# Antibody Fv variants against a UPF0033 domain-containing protein

Target, a UPF0033 domain-containing protein from Alphaproteobacteria: MLGYPSKLDAEQLDLDLKGLKCPITILQTKKVLREMNVGELVKVQATDPATVRDFKLLCKTGGHKLLSSSDLDGVFTFVIKKGE

Starting Fv, numbered sequentially along each chain: VH: EVQLQESGPSLVKPSQTLSLTCSVTGDSITKDYWSWIRKFPGNKLEYMGYINNAGSPEYHPSLKSRISITRDTSKNQYYLQLNSVTTEDTATYYCASIDGDVWGAGTTVTVSS VL: DIVLTQSPATLSVTPGDSVSLSCRASQSIDDDLHWYQQKSHESPRLLIKYASTLESGIPSRFSGSGSGTDFTLSINSVETEDFGMYFCQQVKLWPLTFGGGTKLEIK

Predicted starting complex, target first:
């Protein structure tokens, strides 16, 4: 599963967390989300398996939308829409 | 509003296990990462470790052989165990959210014969 | 581990003075640095996230600047309630580490 071109044509930030482990992965994602405007997108790439559960919970508790989540050869890709 | 409160003994003998509880109110502990941080005499702070939103801990490498961080989601509490303490473990112990925006009041633990 | 060196260790000032507190990292941490205040008999209070972002409820006389290895916390017109310890914390790499602190005290 490669990218999400139909979902990613809007304004999008990129966040590369490959090689990083928790808690750094979640802290960096929270940092970017706090600086974003509502409705903006960020594509996050990570290699720590903990990010799959972490980013689902981060979006749920923070009111963000996790638009997609994929795994390609150990690289997890997430697209998150900033919520309120 | 989220609040944190440490509890446990104020005096522990050398070679024993230090056990502390952090009680969390105002939100579920499953929604965030939760930390233990200590401040030594002389104002040195050490980030001891955390427990993530799934209940998995991570520890400072210098403590990894003798530290345990666990939780009980039904009580909304998380715990610190520090084995084989020495007088060098005398400190004020804090529980805190991973972001550092919420801290407990701290509890002072003295390790002495 | 990333070492954070705070200077000066103690800063004696009169209310109304403007001051700057330094935090230097042993390697680049981008802007991944937080500042805390700790008054006597209190827990730490987060002032600034990510070098320069003022936390909600923190007075505007506090500000932060810097990136890479050199960071500054500034207090414009110190008030009596500002005396206490100030710590920096890096959040770039595990283990997360703190600076040794600066004591801000009344002259």
């Amino acid at each position: 599963m490669l990218g999400y071109p139909s979902k990613l044509d809007a304004e999008q930030l990129d966040l590369d967390l490959k090689g990083l482990k928790c808690p750094i992965t979640i802290l960096q994602t929270k940092k970017v989300l706090r600086e974003m405007n509502v409705g903006e997108l960020v594509k996050v790439q990570a290699t720590d398996p903990a990010t799959v559960r972490d980013f689902k919970l981060l979006c749920k508790t923070g009111g963000h939308k996790l638009l997609s989540s994929s795994d390609l050869d150990g690289v997890f890709t997430f697209v998150i829409k900033k919520g309120e | 509003e989220v609040q944190l409160q440490e509890s446990g003994p104020s005096l522990v003998k050398p070679s024993q296990t230090l056990s502390l509880t952090c009680s969390v109110t105002g939100d579920s502990i499953t929604k965030d990462y939760w930390s233990w941080i200590r401040k030594f005499p002389g104002n040195k702070l050490e980030y001891m470790g955390y427990i993530n939103n799934a209940g998995s801990p991570e520890y400072h490498p210098s403590l990894k052989s003798r530290i345990s961080i666990t939780r009980d989601t039904s009580k909304n509490q998380y715990y610190l165990q520090l084995n084989s303490v020495t007088t060098e473990d005398t400190a004020t112990y804090y529980c805190a959210s991973i972001d550092g925006d919420v801290w407990g009041a701290g509890t002072t633990v003295t390790v002495s014969s | 581990d990333i070492v954070l060196t705070q200077s000066p260790a103690t800063l004696s000032v009169t209310p109304g003075d403007s001051v700057s507190l330094s935090c230097r990292a042993s390697q680049s941490i981008d802007d991944d640095l937080h500042w805390y205040q700790q008054k006597s008999h209190e827990s730490p209070r987060l002032l600034i996230k990510y070098a320069s972002t003022l936390e909600s409820g923190i007075p505007s006389r506090f500000s932060g600047s810097g990136s890479g290895t050199d960071f500054t916390l500034s207090i414009n017109s110190v008030e009596t309630e500002d005396f206490g310890m100030y710590f920096c914390q890096q959040v770039k790499l595990w283990p997360l580490t703190f600076g040794g602190g600066t004591k801000l005290e009344i002259k």

All structures and binding changes here came from a model's predictions for each variant, and none was measured.

## The heavy-chain CDR-H1 and CDR-H2 loops, with CDR-L3

Heavy-chain Ser56Tyr + light-chain Leu93Ala ranked about level with the starting design, which remained the working design. Neither side chain at position 56 settled against the target, and position 93 only grazed target Ile24 before and after. Light-chain Leu96 picked up a contact with target Leu27, without evident benefit.

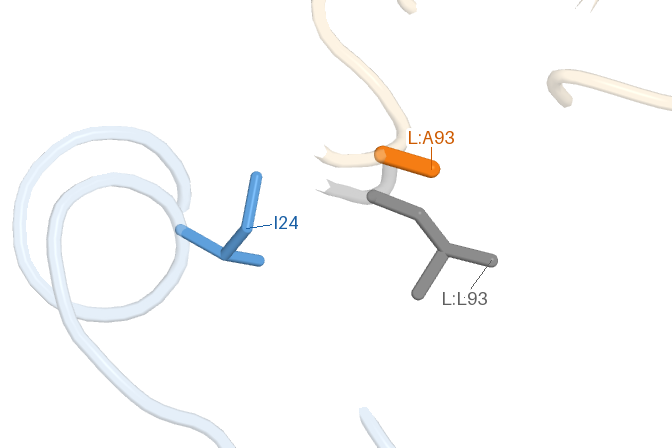
Light-chain Leu93Ala near target Ile24, with the old side chain in gray, the new one in orange and the target in blue. Throughout, dashed lines are the polar contacts of just the one model drawn; some don't hold up in repeat predictions, and the text doesn't count them.

Heavy-chain Asp32Ser gave a predicted loss and was dropped. The CDR-H1 aspartate had formed a salt bridge with target Lys30, which the short, neutral serine hardly reached. The bridge from light-chain Glu55 to target Arg34 also disappeared. Lys30 appeared to need an acidic partner here.

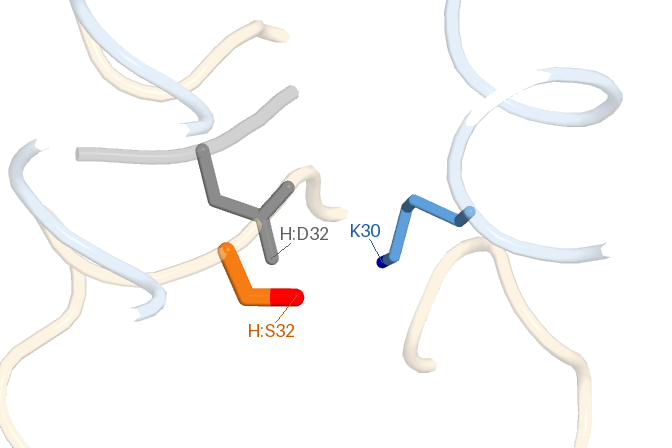
Heavy-chain Asp32Ser beside target Lys30.

With heavy-chain Asn53Lys, the variant ranked far worse and was discarded. The CDR-H2 asparagine had rested against target Leu57, but the lysine variant could not be placed reliably. A positive charge may have been unwelcome beside that leucine and nearby target Arg53.

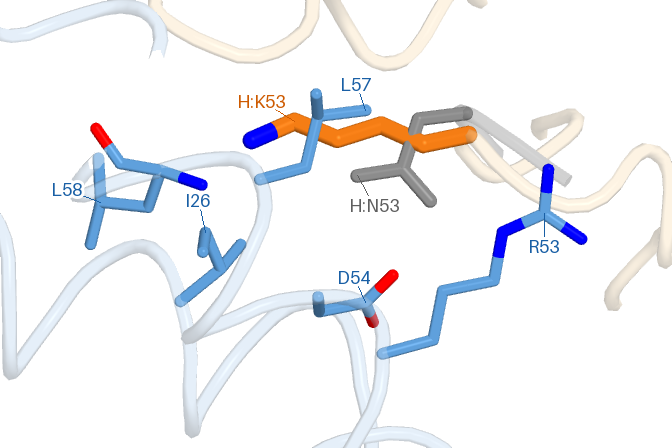
Heavy-chain Asn53Lys with target Ile26, Arg53, Asp54, Leu57 and Leu58.

Heavy-chain Lys31Arg + Tyr33Phe + Asn52Ser ranked better and became the working design. Arg31 kept the lysine's contact with target Thr61 and added a hydrogen bond to its backbone. Phe33 stayed against target Cys22 and Ile26, a largely nonpolar surface, while giving up the tyrosine's contact with Pro23 and hydrogen bond to Asp54. Position 52 made no lasting contact either way. No single edit could be credited, but the hydroxyl at position 33 was dispensable in this combination.

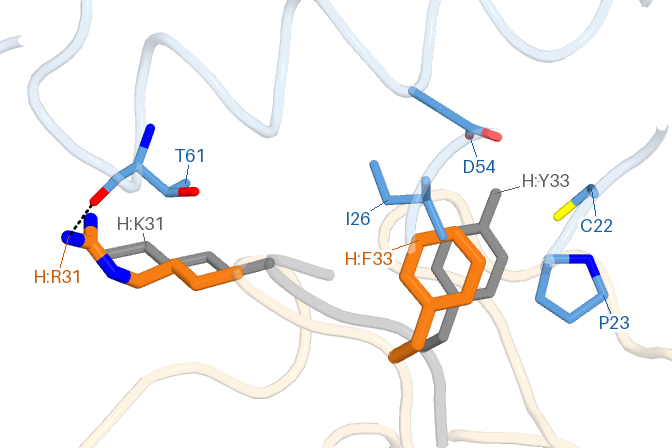
Heavy-chain Tyr33Phe and Lys31Arg with target Cys22, Pro23, Ile26, Asp54 and Thr61.

Predicted binding was much weaker for heavy-chain Asn53Tyr + light-chain Leu96Trp, so neither edit was kept. The original side chains had touched target Leu57 and Leu27, respectively. With both enlarged, the model found no dependable binding arrangement. Crowding was possible, though its source could not be identified.

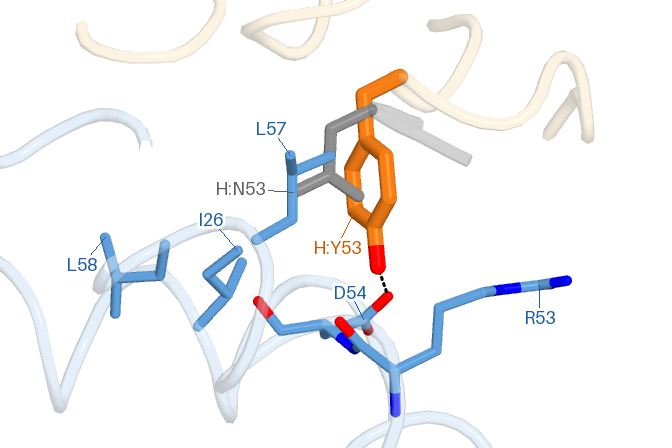
Heavy-chain Asn53Tyr with target Ile26, Arg53, Asp54, Leu57 and Leu58.

Heavy-chain Arg31Thr + light-chain Val91Leu + Trp94Leu produced a large predicted loss and was set aside. Thr31 still met target Thr61 but lacked the backbone hydrogen bond. In CDR-L3, Leu91 pressed against target Leu27, which valine had only brushed, and Leu94 replaced the broad indole against target Pro23. The missing bond or the smaller surface against the proline could have contributed.

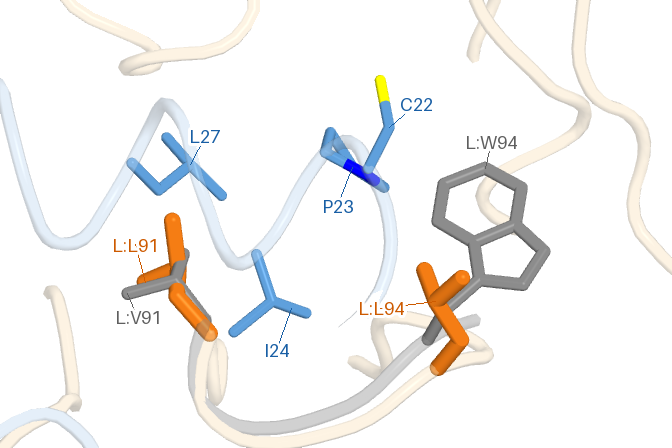
Light-chain Trp94Leu and Val91Leu with target Cys22, Pro23, Ile24 and Leu27.

The modelled interface improved with heavy-chain Asn53Phe, which joined the working design. Where asparagine had touched only target Leu57, the phenyl ring lay against Ile26, Asp54, Leu57 and Leu58. This lone edit suggested a mostly hydrophobic hollow that asparagine had underfilled, consistent with the earlier result for lysine.

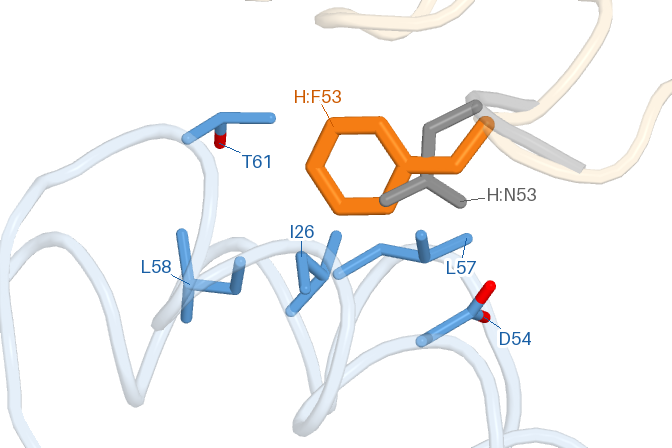
Heavy-chain Asn53Phe among target Ile26, Asp54, Leu57, Leu58 and Thr61.

## The light-chain CDR-L1 and CDR-L2 loops

Light-chain Asp31Glu + Tyr50Lys + Thr53Ser was computed to be strongly unfavorable and was not retained. Glu31 traded the aspartate's salt bridge with target Lys31 for hydrogen bonds to target Tyr4. Tyr50 had lain against target Lys31 and Arg34; its lysine replacement touched Tyr4 and Lys31 and hydrogen-bonded to Gln28. Ser53 lost a faint contact with Arg34.

Light-chain Asp32 also lost its bridge to target Lys31, while light-chain Leu96 left target Leu27 and heavy-chain Phe53 left target Asp54. The new hydrogen bonds apparently could not make up for lost charge pairs and an added positive charge beside a basic helix.

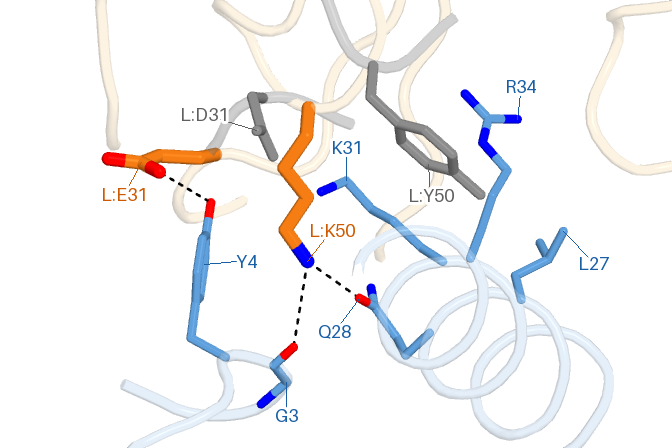
Light-chain Tyr50Lys and Asp31Glu with target Tyr4, Gln28, Lys31 and Arg34.

Light-chain Asp32Glu + Lys49Gln + Tyr50Met also ranked far below the working design, which stood. Glu32 preserved the salt bridge to target Lys31 but lost the hydrogen bond to Gln28. At framework position 49, glutamine replaced a like-charge encounter with target Arg34 by a hydrogen bond. Met50 touched target Lys31 but no longer Arg34. Any benefit from relieving the repulsion was outweighed, perhaps by loss of the Gln28 bond or the tyrosine ring.

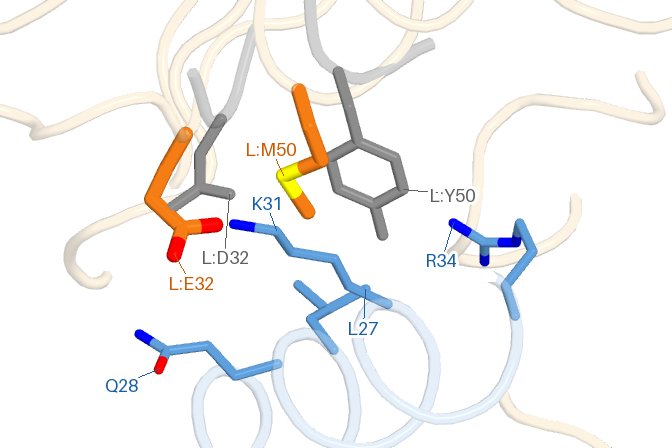
Light-chain Tyr50Met and Asp32Glu with target Leu27, Gln28, Lys31 and Arg34.

Light-chain Asp30Asn left predicted binding essentially unchanged and was not adopted. Neither residue held a stable contact with the target. Unlike its acidic CDR-L1 neighbors, this aspartate had no salt bridge to lose, which probably made its charge expendable.

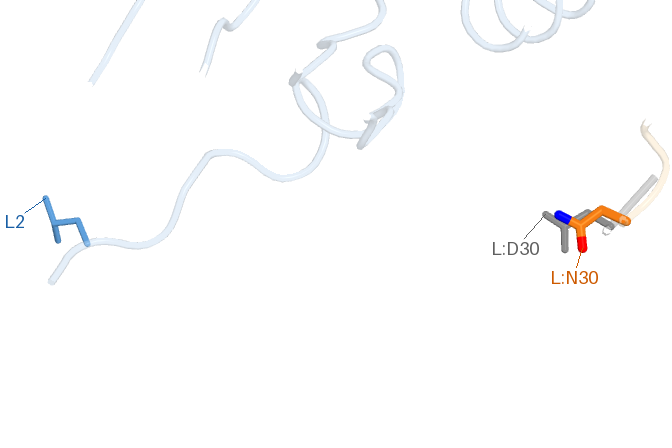
Light-chain Asp30Asn near target Leu2.

## The hydrophobic surface and the basic helix

The modelled interface deteriorated with heavy-chain Phe53Val + light-chain Val91Asn, and both edits were dropped. Val53 reached target Asp54 and Leu57 but lost Ile26 and Leu58, as expected of a side chain too short for the hollow. Asn91 put a polar amide against target Leu27, another possible cost. Light-chain Lys49 no longer held its charge close to target Arg34, but this did not rescue the variant.

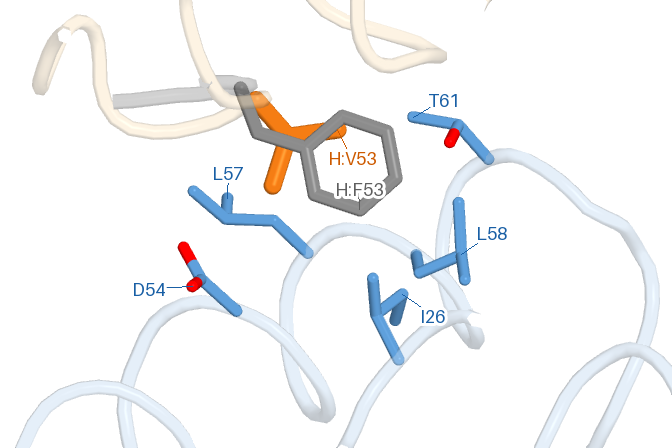
Heavy-chain Phe53Val with target Ile26, Asp54, Leu57, Leu58 and Thr61.

Heavy-chain Asp99Glu + light-chain Lys92Asn made no appreciable difference to the ranking, so the working design stayed. In CDR-H3, the longer glutamate kept the salt bridge to target Lys30 and added side-chain packing there. Position 92 remained at the fringe of target Ile24, and light-chain Leu96 lost contact with target Leu27. Either acid seemed adequate at position 99.

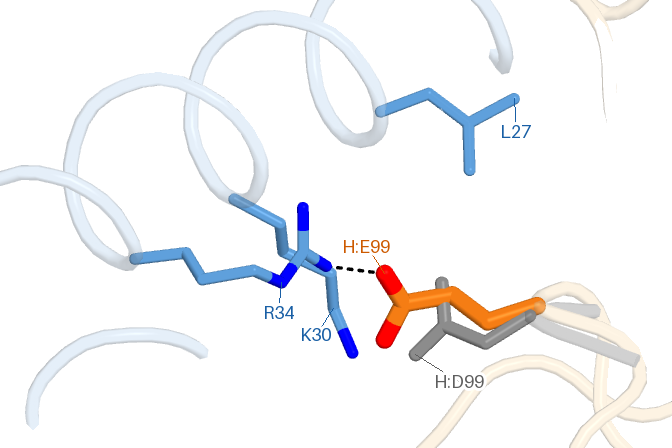
Heavy-chain Asp99Glu with target Leu27, Lys30 and Arg34.

For heavy-chain Phe53Leu + light-chain Tyr50Leu + Leu93Ile, the predicted loss was large, and the variant was discarded. It removed both the ring in the hollow around target Leu57 and the ring against target Lys31 and Arg34, besides altering a marginal contact with Ile24. The resulting complex was too uncertain for its contacts to explain the loss.

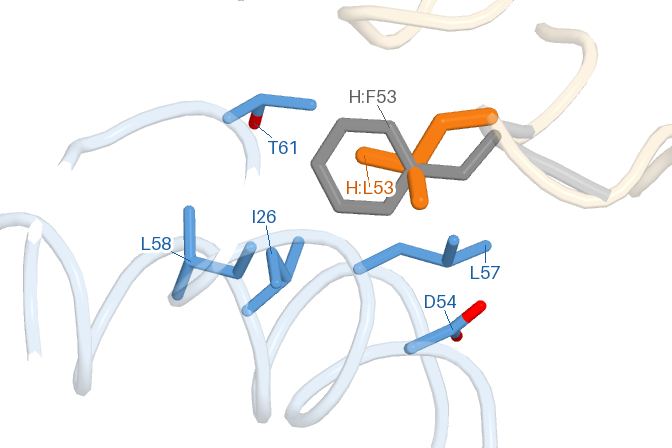
Heavy-chain Phe53Leu with target Ile26, Asp54, Leu57, Leu58 and Thr61.

Light-chain Asp32Trp made predicted binding much weaker and was rejected. Tryptophan still lay against target Gln28 and Lys31, but without the aspartate's hydrogen bond and salt bridge. Light-chain Tyr50 also lost contact with target Arg34. Bulk seemed a poor substitute for a short acid that satisfied both polar partners.

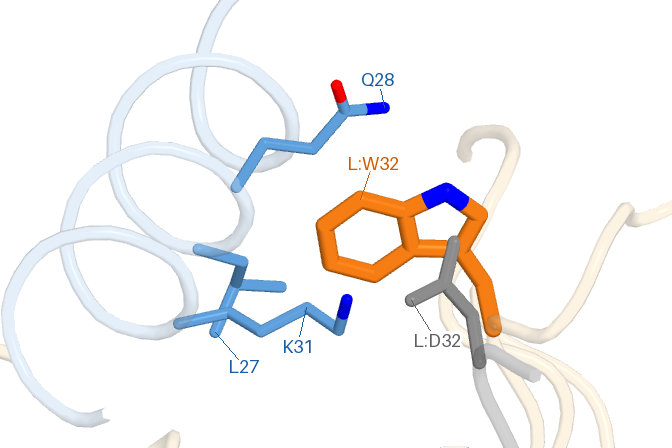
Light-chain Asp32Trp with target Leu27, Gln28 and Lys31.

Heavy-chain Phe33His + Phe53Tyr ranked much worse and was not carried forward. In the working design, Phe33 now touched target Pro23 as well as Cys22 and Ile26; histidine lost the proline contact. Tyr53 retained target Ile26, Leu57 and Leu58 but lost Asp54. Both edits brought polar groups onto a mostly nonpolar surface, a plausible penalty that could not be assigned to either alone.

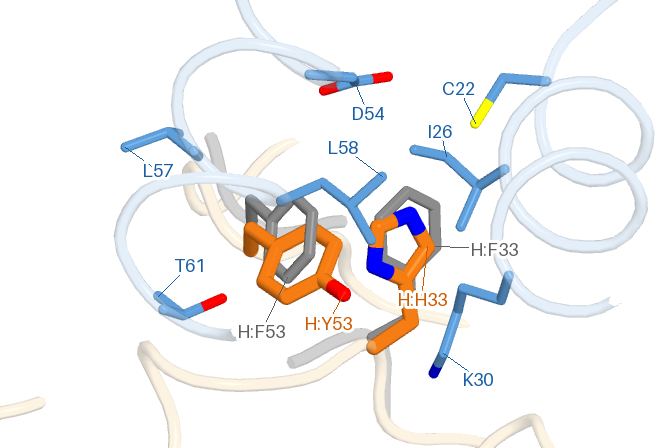
Heavy-chain Phe53Tyr and Phe33His with target Cys22, Ile26, Asp54, Leu57 and Leu58.

Heavy-chain Phe33Arg was computed to be highly unfavorable, and phenylalanine stayed. The ring had covered target Cys22, Pro23 and Ile26, whereas the arginine variant gave no trustworthy arrangement. A flexible, charged side chain probably suited this patch poorly, especially with target Lys30 nearby.

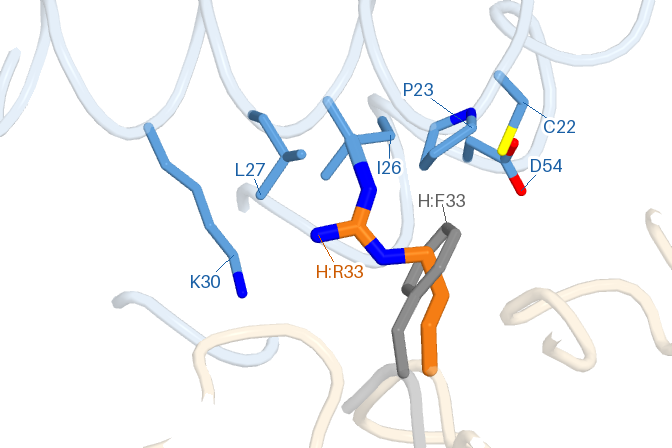
Heavy-chain Phe33Arg with target Cys22, Pro23, Ile26, Lys30 and Asp54.

Heavy-chain Asp32Glu + light-chain Lys92Asn yielded a predicted gain and became the working design. Glu32 maintained the salt bridge to target Lys30, and Asn92, like the lysine, only skimmed target Ile24. The unchanged contacts did not explain the gain. Lys92Asn had appeared earlier in a neutral pair, hinting that the longer acid helped, but neither edit was tested alone.

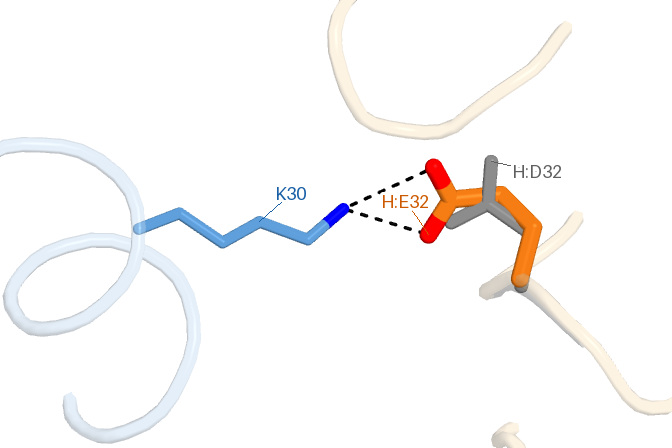
Heavy-chain Asp32Glu beside target Lys30.

## The interface as a whole

The best design carried heavy-chain Lys31Arg + Asp32Glu + Tyr33Phe + Asn52Ser + Asn53Phe and light-chain Lys92Asn. It ranked far better than the start, and its interface was predicted with confidence.

Final sequence: VH: EVQLQESGPSLVKPSQTLSLTCSVTGDSITREFWSWIRKFPGNKLEYMGYISFAGSPEYHPSLKSRISITRDTSKNQYYLQLNSVTTEDTATYYCASIDGDVWGAGTTVTVSS VL: DIVLTQSPATLSVTPGDSVSLSCRASQSIDDDLHWYQQKSHESPRLLIKYASTLESGIPSRFSGSGSGTDFTLSINSVETEDFGMYFCQQVNLWPLTFGGGTKLEIK

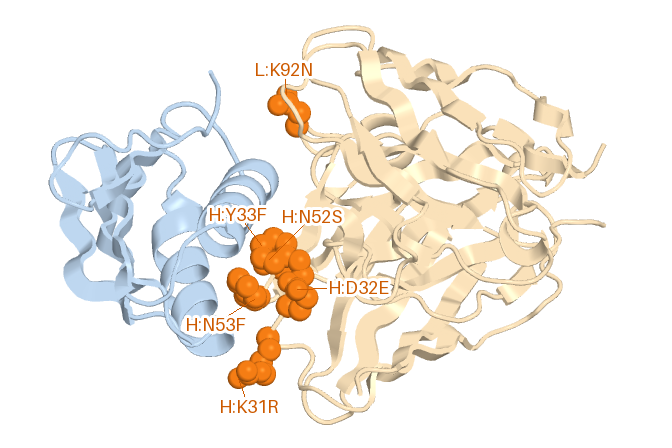
The final complex, with the target in pale blue, the binder in pale orange and side chains that differ from the start as orange spheres.

The predictions favored nonpolar rings on the target's hydrophobic surface: heavy-chain Phe53 against Ile26, Leu57 and Leu58, and heavy-chain Phe33 against Cys22 and Ile26. Heavy-chain Tyr50 and Ile98, with light-chain Trp94 and Leu96, completed the cover over target Cys22, Pro23 and Leu27. Heavy-chain Arg31 lay against target Thr61, although its backbone hydrogen bond was absent from the final model.

Along the basic helix, they favored acids: heavy-chain positions 32 and 99 for target Lys30, light-chain Asp31 and Asp32 for target Lys31, and light-chain Glu55 for target Arg34. Light-chain Asp32 also hydrogen-bonded to target Gln28. Light-chain Tyr50 looked worth keeping, though it was only ever replaced alongside other edits.

The clearest things to avoid were positive charge at heavy-chain position 33 or 53 and loss of the acid at position 32 of either chain. Smaller or more polar replacements for the two phenylalanines also fared poorly in combinations. Changes at peripheral sites, such as heavy-chain 56 and light-chain 30 and 93, offered no predicted benefit.